Nanobody mutations at the surface of an ORF6C domain

An arginine projects from a helix of the target, an ORF6C domain-containing protein from Bacillales, and meets all three binding loops of a nanobody. The structures and binding effects described here are inferred by computation, not observed in experiments.

Target sequence: MNTLKVISHEGQFVTESRDVAEMVDQQHKELLRTIRGYTGILTSAGLRSSDFFIPYTYQDAKKEIRPSFLLSRRGCDMVANKMIGQKGVLFTAAYVTRFEEMEKALNAPKLLSPSEQLKASMRLSLETSGDVEVLKGDVAELKEKVENQITLDHGEQRRLQRGIASRVYEVEKDVEIRKRLFSELHREIKDRFAVTSYKDVKRQDLQSAIRYVEAWIPKQK

Starting nanobody: QVQLVESGGGLVQAGGSLRLSCAASGFISSDDYLAWFRRAPGKEREFVAYIFIFFGSIEYTDSVKGRFTISRDHAKNTVSLQMNSLRPEDTAVYYCAKLHDDESSGSTYWGQGTRVTVSA

Computed backbone of the complex, before any changes:
Amino acid sequence: MNTLKVISHEGQFVTESRDVAEMVDQQHKELLRTIRGYTGILTSAGLRSSDFFIPYTYQDAKKEIRPSFLLSRRGCDMVANKMIGQKGVLFTAAYVTRFEEMEKALNAPKLLSPSEQLKASMRLSLETSGDVEVLKGDVAELKEKVENQITLDHGEQRRLQRGIASRVYEVEKDVEIRKRLFSELHREIKDRFAVTSYKDVKRQDLQSAIRYVEAWIPKQK
Amino acid sequence: QVQLVESGGGLVQAGGSLRLSCAASGFISSDDYLAWFRRAPGKEREFVAYIFIFFGSIEYTDSVKGRFTISRDHAKNTVSLQMNSLRPEDTAVYYCAKLHDDESSGSTYWGQGTRVTVSA
Repeated sequence: MNTLKVISHEGQFVTESRDVAEMVDQQHKELLRTIRGYTGILTSAGLRSSDFFIPYTYQDAKKEIRPSFLLSRRGCDMVANKMIGQKGVLFTAAYVTRFEEMEKALNAPKLLSPSEQLKASMRLSLETSGDVEVLKGDVAELKEKVENQITLDHGEQRRLQRGIASRVYEVEKDVEIRKRLFSELHREIKDRFAVTSYKDVKRQDLQSAIRYVEAWIPKQK
Repeated sequence: QVQLVESGGGLVQAGGSLRLSCAASGFISSDDYLAWFRRAPGKEREFVAYIFIFFGSIEYTDSVKGRFTISRDHAKNTVSLQMNSLRPEDTAVYYCAKLHDDESSGSTYWGQGTRVTVSA
């Protein structure tokens, strides 16, 4: 039961965000936050976010309605491209293989005999094994790229830093209270973006970090 | 804990407009969603739109994009759904909801619903 589930949704092959989160060993809520960041960027750029991520919902074990997304292949590509390490590579291998299988099945010859169907299935499995060998080479290349995770450059760091200062000064005029608010906002950024310093925020998250800072409200005055 | 009260439903002709409002009381965190769902006669409740509070991210179901606009008044803790170019298939009971994406941390809260009828 570790195969990525790909289904047809309104004429498009998709996989559900819970299945993606499970495959990459990530909390679903954290994946949702990432995807919402991407849909925001796509929309701001005038692109159709539904080509990548379709808003969806599911019912949990307690019968509560929870948010989710359906990811197209393009959506999977976007998520995978921003992931670090082995789990990103394994996720890429899984969805590429599964989407290709679904596409080939859609175009498969009709009315094959049972023997022909078995042969076609065995050939597809062998082709998949060959693709695995090619992917092993691609994995090595991607591993180096992922291990050199791209963070904010100096100009981007200054932009975020100025945004933090501007927001704290906008919210509070007392110098002593500002010191506490700076600490609070920096901690929230570190927690939100899973970094030990705001300087380690990834370039892809810069817009989300700036929007977070601009909308930030102190927990208590 | 959380109470949600919808208003603004009614009867409207196709092509018309209607604005729904939802007053939320109780604790709403930055990790919550404020959402609209609808249930048409004989159908299951379906997602219409939400705002994720933390980023202000907005999502719509495809059938309402370009026609409906969700908005939030931070000071009054209300969420509104402006519905333009209404069609008979938009006829439904509309529910305001508060969602949380972490199954361990929160429950979904629902309003009582407000009826919207779009006549041909």

That arginine is Arg36. The target's Lys29 and Arg33 add positive charge nearby, while its strands present Pro55, Ile65, Arg66 and Pro67. Numbering is sequential along each chain rather than by an antibody scheme. Every mutation is in the nanobody and is made on the running best, initially the starting design.

Mutant 1. Q: What's the binding verdict on aspartate 102 to glycine with glutamate 103 to arginine? A: Unfavorable: much weaker predicted binding. In CDR3, Asp102 forms a salt bridge with target Lys29, and Glu103 hydrogen-bonds to target Tyr58. The mutant cannot be placed reliably, perhaps because it trades two negative charges for a positive one beside a basic helix.

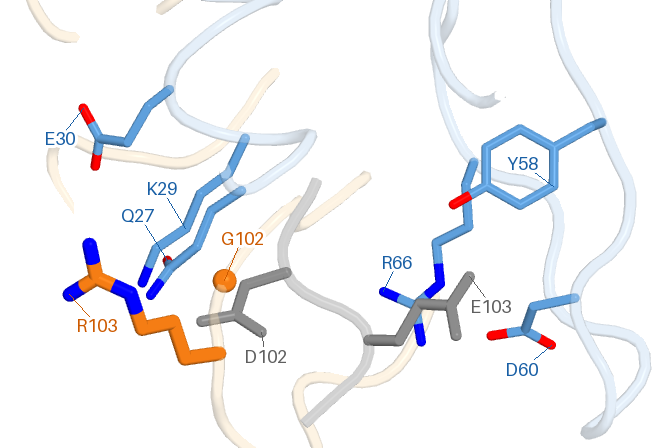
Aspartate 102 to glycine and glutamate 103 to arginine, overlaid on the earlier pose, with old side chains gray, new ones orange and target residues, including Lys29 and Tyr58, blue. Here and below, any dashes link polar atoms that lie close in one sampled model; some don't hold up in repeat predictions, and the text doesn't count them.

Mutant 2. Q: Is aspartate 101 to tyrosine with glutamate 103 to glutamine predicted to strengthen binding? A: No, binding appears far weaker. Asp101 in CDR3 pairs with target Arg36 and lies against Lys29, Leu32 and Pro67. Bulky tyrosine cannot form that salt bridge, and glutamine removes another charge, which may explain why no convincing complex emerges.

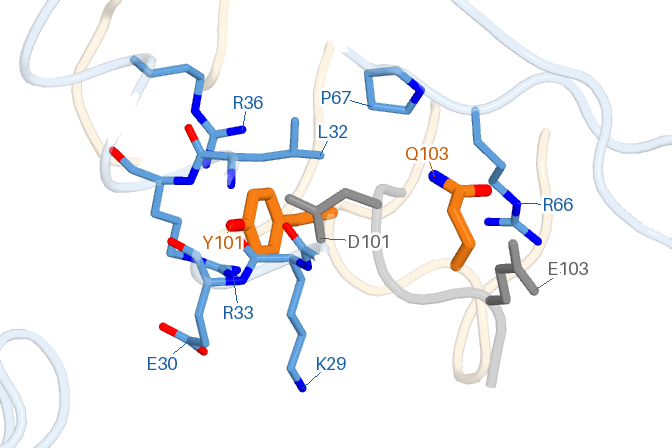
Aspartate 101 to tyrosine and glutamate 103 to glutamine, overlaid on the earlier pose near target Lys29, Arg36 and Arg66.

Mutant 3. Q: Is phenylalanine 55 to aspartate with glutamate 59 to tyrosine affinity-enhancing, affinity-reducing or neutral? A: Affinity-enhancing in prediction, so this becomes the running best. In CDR2, neither residue at 55 touches the target consistently. Tyr59, like glutamate, hydrogen-bonds to target Thr39 and rests against Pro55 and Phe69. Binder Tyr50 gains contact with target Pro67 and a hydrogen bond to the Ser68 backbone. This comparison alone cannot assign the credit.

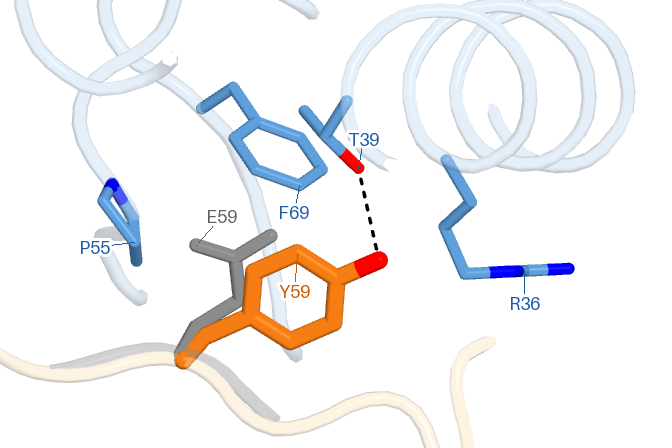
Glutamate 59 to tyrosine near target Thr39, Pro55 and Phe69, with the old binder overlaid on the new pose.

Mutant 4. Q: How does tyrosine 33 to leucine with tyrosine 59 to lysine stack up against the running best? A: Far behind on predicted binding, with no dependable placement. Leucine cannot reproduce the hydrogen bond from CDR1's Tyr33 to target Arg36. Lysine replaces the ring against target Thr39, Pro55 and Phe69 with a charge that Arg36 may repel.

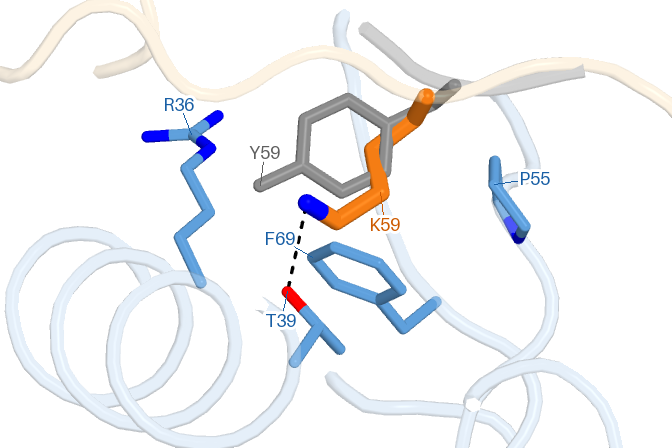
Tyrosine 59 to lysine beside target Arg36, Thr39, Pro55 and Phe69.

Mutant 5. Q: Does phenylalanine 52 to isoleucine with glutamate 103 to aspartate improve recognition of the target? A: No, predicted recognition worsens sharply. Phe52 in CDR2 leans on target Arg36, while Glu103 reaches target Tyr58 and Asp60. The shorter aspartate may miss the Tyr58 hydrogen bond, but the mutant's structure is too uncertain to tell.

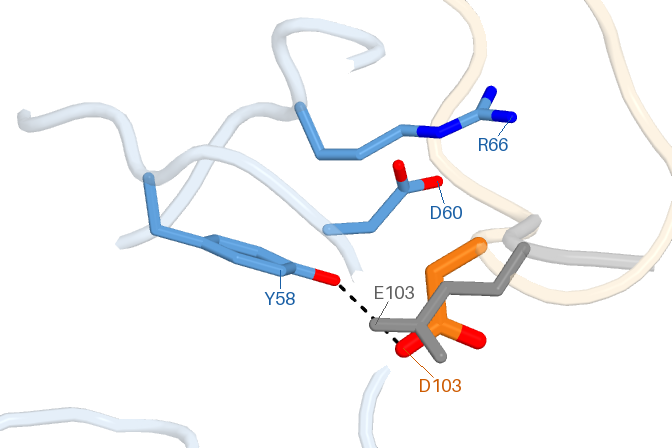
Glutamate 103 to aspartate beside target Tyr58, Asp60 and Arg66.

Mutant 6. Q: Does tyrosine 50 to isoleucine with histidine 100 to tryptophan hurt or help? A: It hurts predicted binding. In CDR2, Ile50 touches only target Pro55, giving up tyrosine's contacts with Thr57, Pro67 and the Ser68 backbone. In CDR3, Trp100 keeps histidine's backbone hydrogen bond to target Arg66. Either the lost contacts or tryptophan's bulk could be responsible.

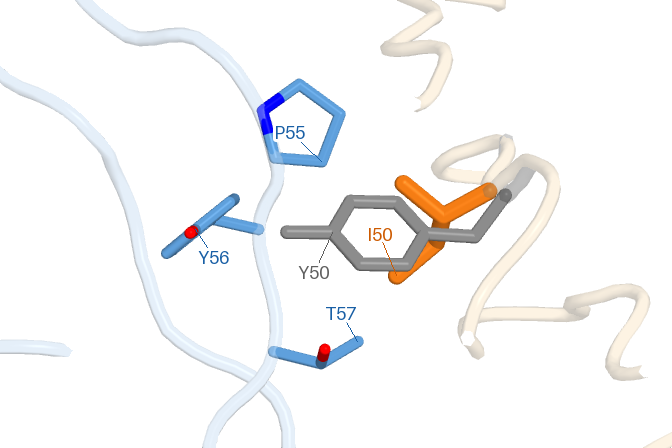
Tyrosine 50 to isoleucine near target Pro55 and Thr57, with the old binder overlaid on the new pose.

Mutant 7. Q: What's the verdict on histidine 100 to glycine with glycine 106 to proline? A: Unfavorable: much weaker computed binding, with no settled orientation. Both original residues hydrogen-bond through their backbones to target Arg66. Loosening CDR3 at one point and stiffening it at another may distort that arrangement.

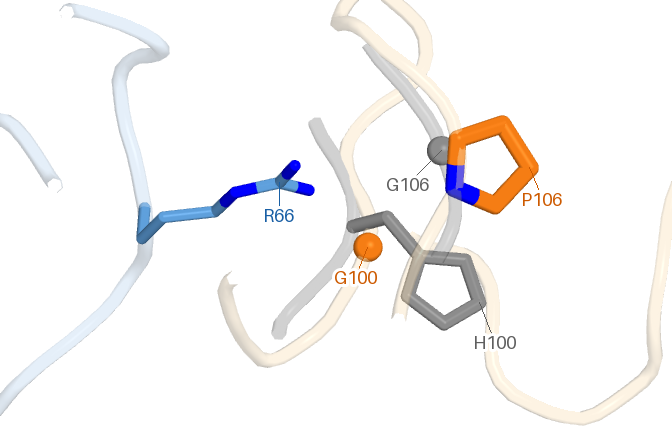
Histidine 100 to glycine and glycine 106 to proline around target Arg66.

Mutant 8. Q: Is the tyrosine 59 to glutamate mutant predicted to bind more strongly? A: Yes, it appears to, and it becomes the running best. Glu59 keeps the contacts with target Thr39, Pro55 and Phe69 and also touches Arg36, whose charge plausibly suits it. Binder Ser57 and Asp62 gain hydrogen bonds to target Arg36 and Ser50, respectively, and binder Tyr50 trades its Pro67 and Ser68 contacts for Arg36. Only Asp55 now differs from the start, so that mutation is favorable by itself, though no direct contact explains why.

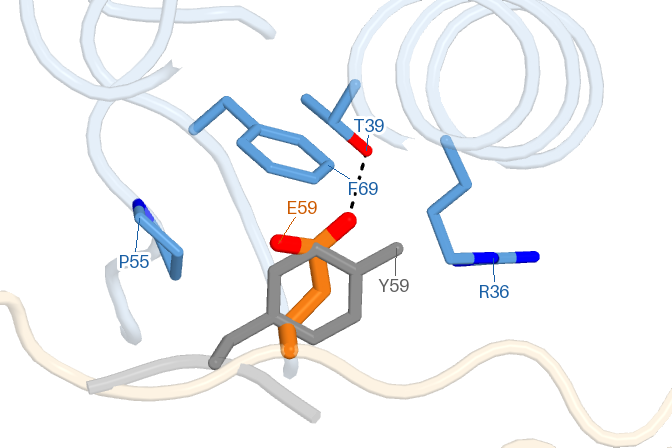
Tyrosine 59 to glutamate beside target Arg36, Thr39, Pro55 and Phe69.

Mutant 9. Q: Is glutamate 103 to arginine with glycine 106 to aspartate affinity-enhancing, affinity-reducing or neutral? A: Affinity-reducing, as modelled. Asp106 preserves the backbone bond to target Arg66, but Arg103 loses the hydrogen bond to target Tyr58 and finds no lasting partner. Although glutamate sits near the like-charged target Asp60, reversing its charge yields no salt bridge.

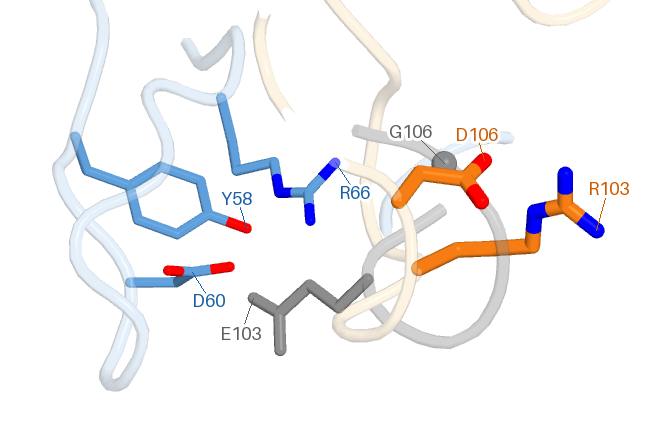
Glutamate 103 to arginine and glycine 106 to aspartate near target Tyr58, Asp60 and Arg66.

Mutant 10. Q: How does tyrosine 33 to asparagine with phenylalanine 52 to valine compare with the running best? A: Ahead on predicted binding, and both mutations carry forward. Asn33 loses tyrosine's hydrogen bond and only grazes target Arg36 and Pro67, while Val52 still meets Arg36. The smaller side chains may let their neighbors settle closer: binder Asp31 gains a salt bridge to target Lys29, and binder Tyr50 and Phe54 reach target Pro67 and Arg33, respectively. Some contacts elsewhere lapse, including binder Ser57's hydrogen bond to Arg36.

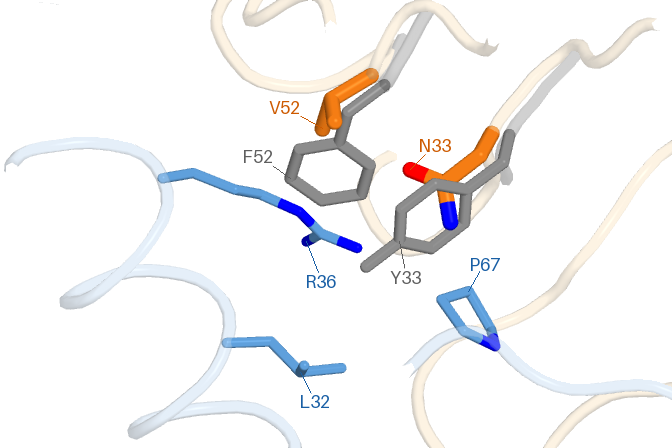
Tyrosine 33 to asparagine and phenylalanine 52 to valine near target Leu32, Arg36 and Pro67.

Mutant 11. Q: Does asparagine 33 to glutamine with glutamate 59 to lysine improve recognition? A: No, computed recognition worsens greatly. Gln33 rests on target Pro67, but Lys59 loses target Thr39 and Phe69, keeping only Pro55. Binder Tyr50 releases target Arg36, and binder Asp31 releases target Lys29. Lysine again seems ill suited to this basic surface, though it is not tested alone.

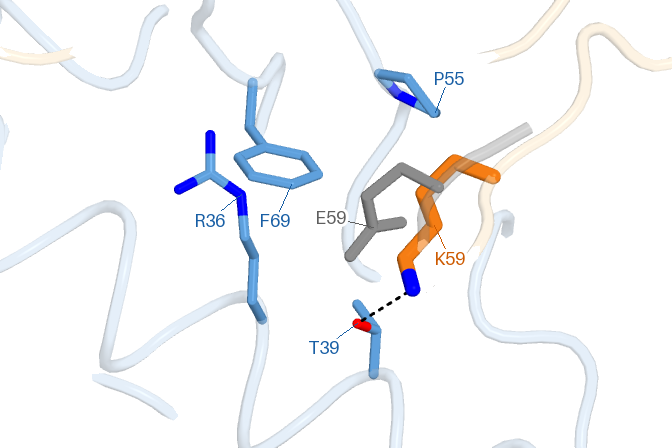
Glutamate 59 to lysine beside target Arg36, Thr39, Pro55 and Phe69.

Mutant 12. Q: Does histidine 100 to phenylalanine hurt or help? A: It severely hurts predicted binding. The backbone bond to target Arg66 survives, so the local contact does not explain the drop. Binder Glu103 and Thr108 gain bonds to target Lys62 and Glu64, while binder Asp31, Phe54 and Glu59 lose contacts with target Lys29, Arg33 and Thr39. This suggests a shift away from the helix.

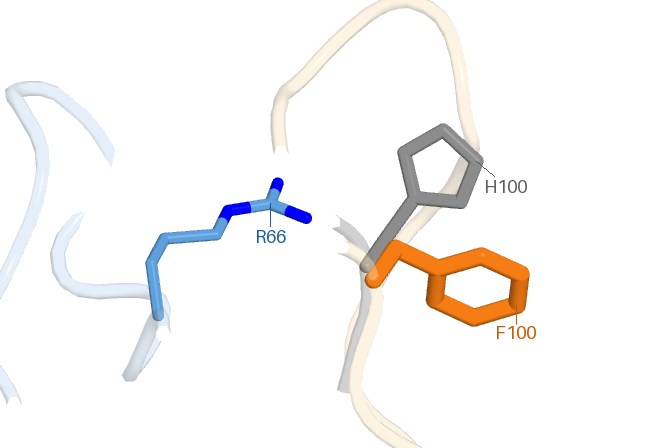
Histidine 100 to phenylalanine beside target Arg66.

Mutant 13. Q: What's the verdict on aspartate 101 to tyrosine with glutamate 103 to tyrosine? A: Unfavorable: far weaker binding is expected, and no trustworthy complex forms. Neutral rings replace the acids that bond to target Arg36 and Tyr58. As in mutant 2, losing the Arg36 salt bridge is a plausible cause, but the second mutation may contribute.

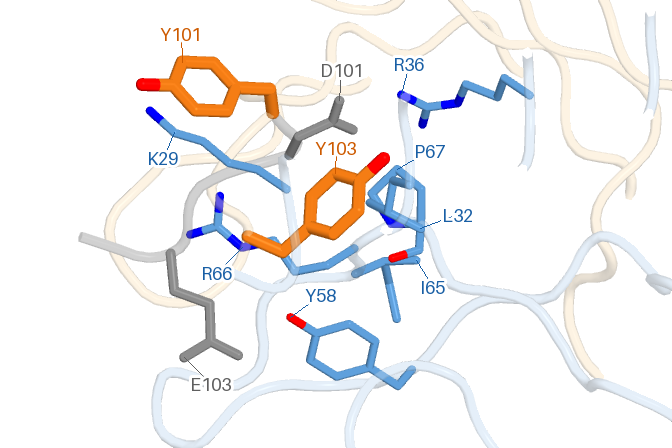
Aspartate 101 to tyrosine and glutamate 103 to tyrosine, overlaid on the earlier pose near target Lys29, Arg36 and Tyr58.

Mutant 14. Q: Is the tyrosine 50 to aspartate mutant predicted to bind more strongly? A: No, it appears to bind much more weakly, and its placement is unresolved. Tyr50 hydrogen-bonds to target Arg36 and lies against both Arg36 and Pro67. Aspartate offers a complementary charge but probably lacks the reach and surface to span them.

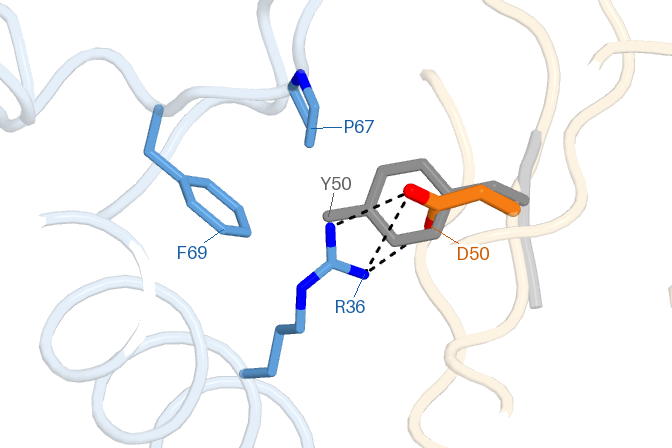
Tyrosine 50 to aspartate near target Arg36, Pro67 and Phe69.

Mutant 15. Q: Is tyrosine 50 to glutamate with glycine 106 to tyrosine affinity-enhancing, affinity-reducing or neutral? A: Strongly affinity-reducing in prediction, with no clear bound arrangement. The longer acid still lacks the ring that meets target Arg36 and Pro67, and Tyr106 may crowd the spot where glycine's backbone bonds to target Arg66.

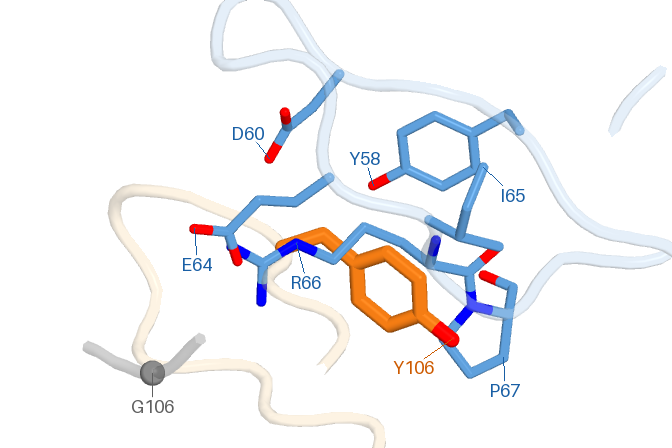
Glycine 106 to tyrosine, overlaid on the earlier pose near target Tyr58, Glu64 and Arg66.

Mutant 16. Q: How does valine 52 to tryptophan with serine 107 to arginine stack up? A: Roughly level on predicted binding, so the running best stays. Trp52 touches target Arg33 as well as Arg36, and Arg107 in CDR3 forms a salt bridge with target Glu64, which serine only brushes. Losses may offset these gains: binder Asp31 gives up its salt bridge to target Arg33, and binder Asp101 leaves target Lys29.

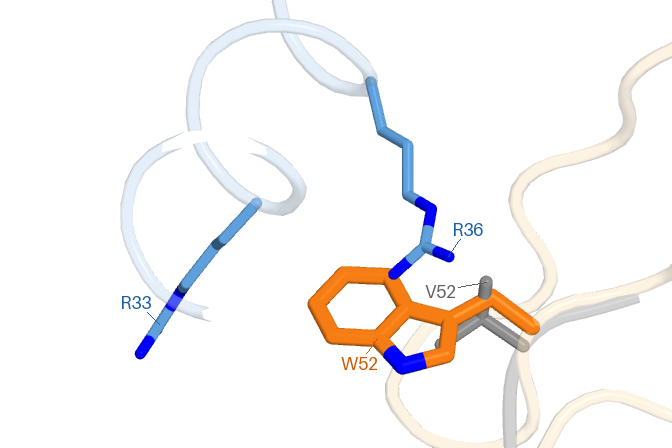
Valine 52 to tryptophan beside target Arg33 and Arg36.

The overall best is mutant 10, which carries tyrosine 33 to asparagine, phenylalanine 52 to valine and phenylalanine 55 to aspartate. Its interface is confidently modelled, and its predicted binding is far better than the starting design's.

Final nanobody: QVQLVESGGGLVQAGGSLRLSCAASGFISSDDNLAWFRRAPGKEREFVAYIVIFDGSIEYTDSVKGRFTISRDHAKNTVSLQMNSLRPEDTAVYYCAKLHDDESSGSTYWGQGTRVTVSA

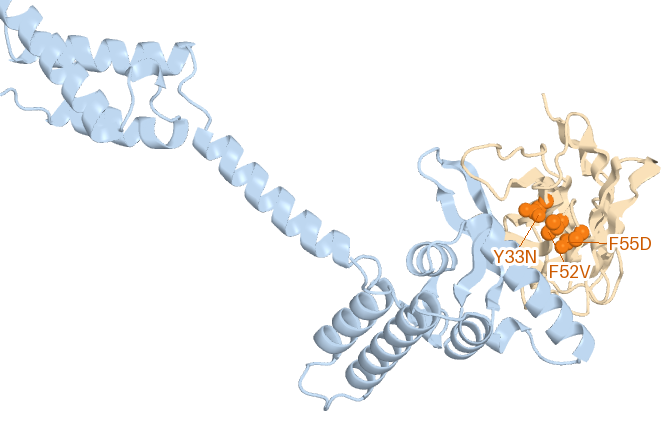
The final complex, with the target pale blue, the binder pale orange and side chains that differ from the start as orange spheres.

The predictions favor a binder that meets the target's helix with acids: Asp31 at Lys29 and Arg33, Asp101 at Arg36, Asp102 at Lys29, and Glu59 at Thr39. They also favor a tyrosine at 50 spanning target Arg36 and Pro67, the compact pair of Asn33 and Val52, and aspartate over phenylalanine at 55.

Along the target's strands, the favored binder keeps Glu103 bonded to Tyr58, with His100 and Gly106 offering their backbones to Arg66. Its framework residues Phe37, Phe47 and Trp110, which are never varied, cover target Pro55, Thr57 and Ile65.

The clearest things to avoid in the binder are aspartate at 50 and phenylalanine at 100, each predicted to be very costly alone. Paired mutations also argue, less directly, against lysine at 59, proline or tyrosine at 106, and replacing the acids at 101 to 103.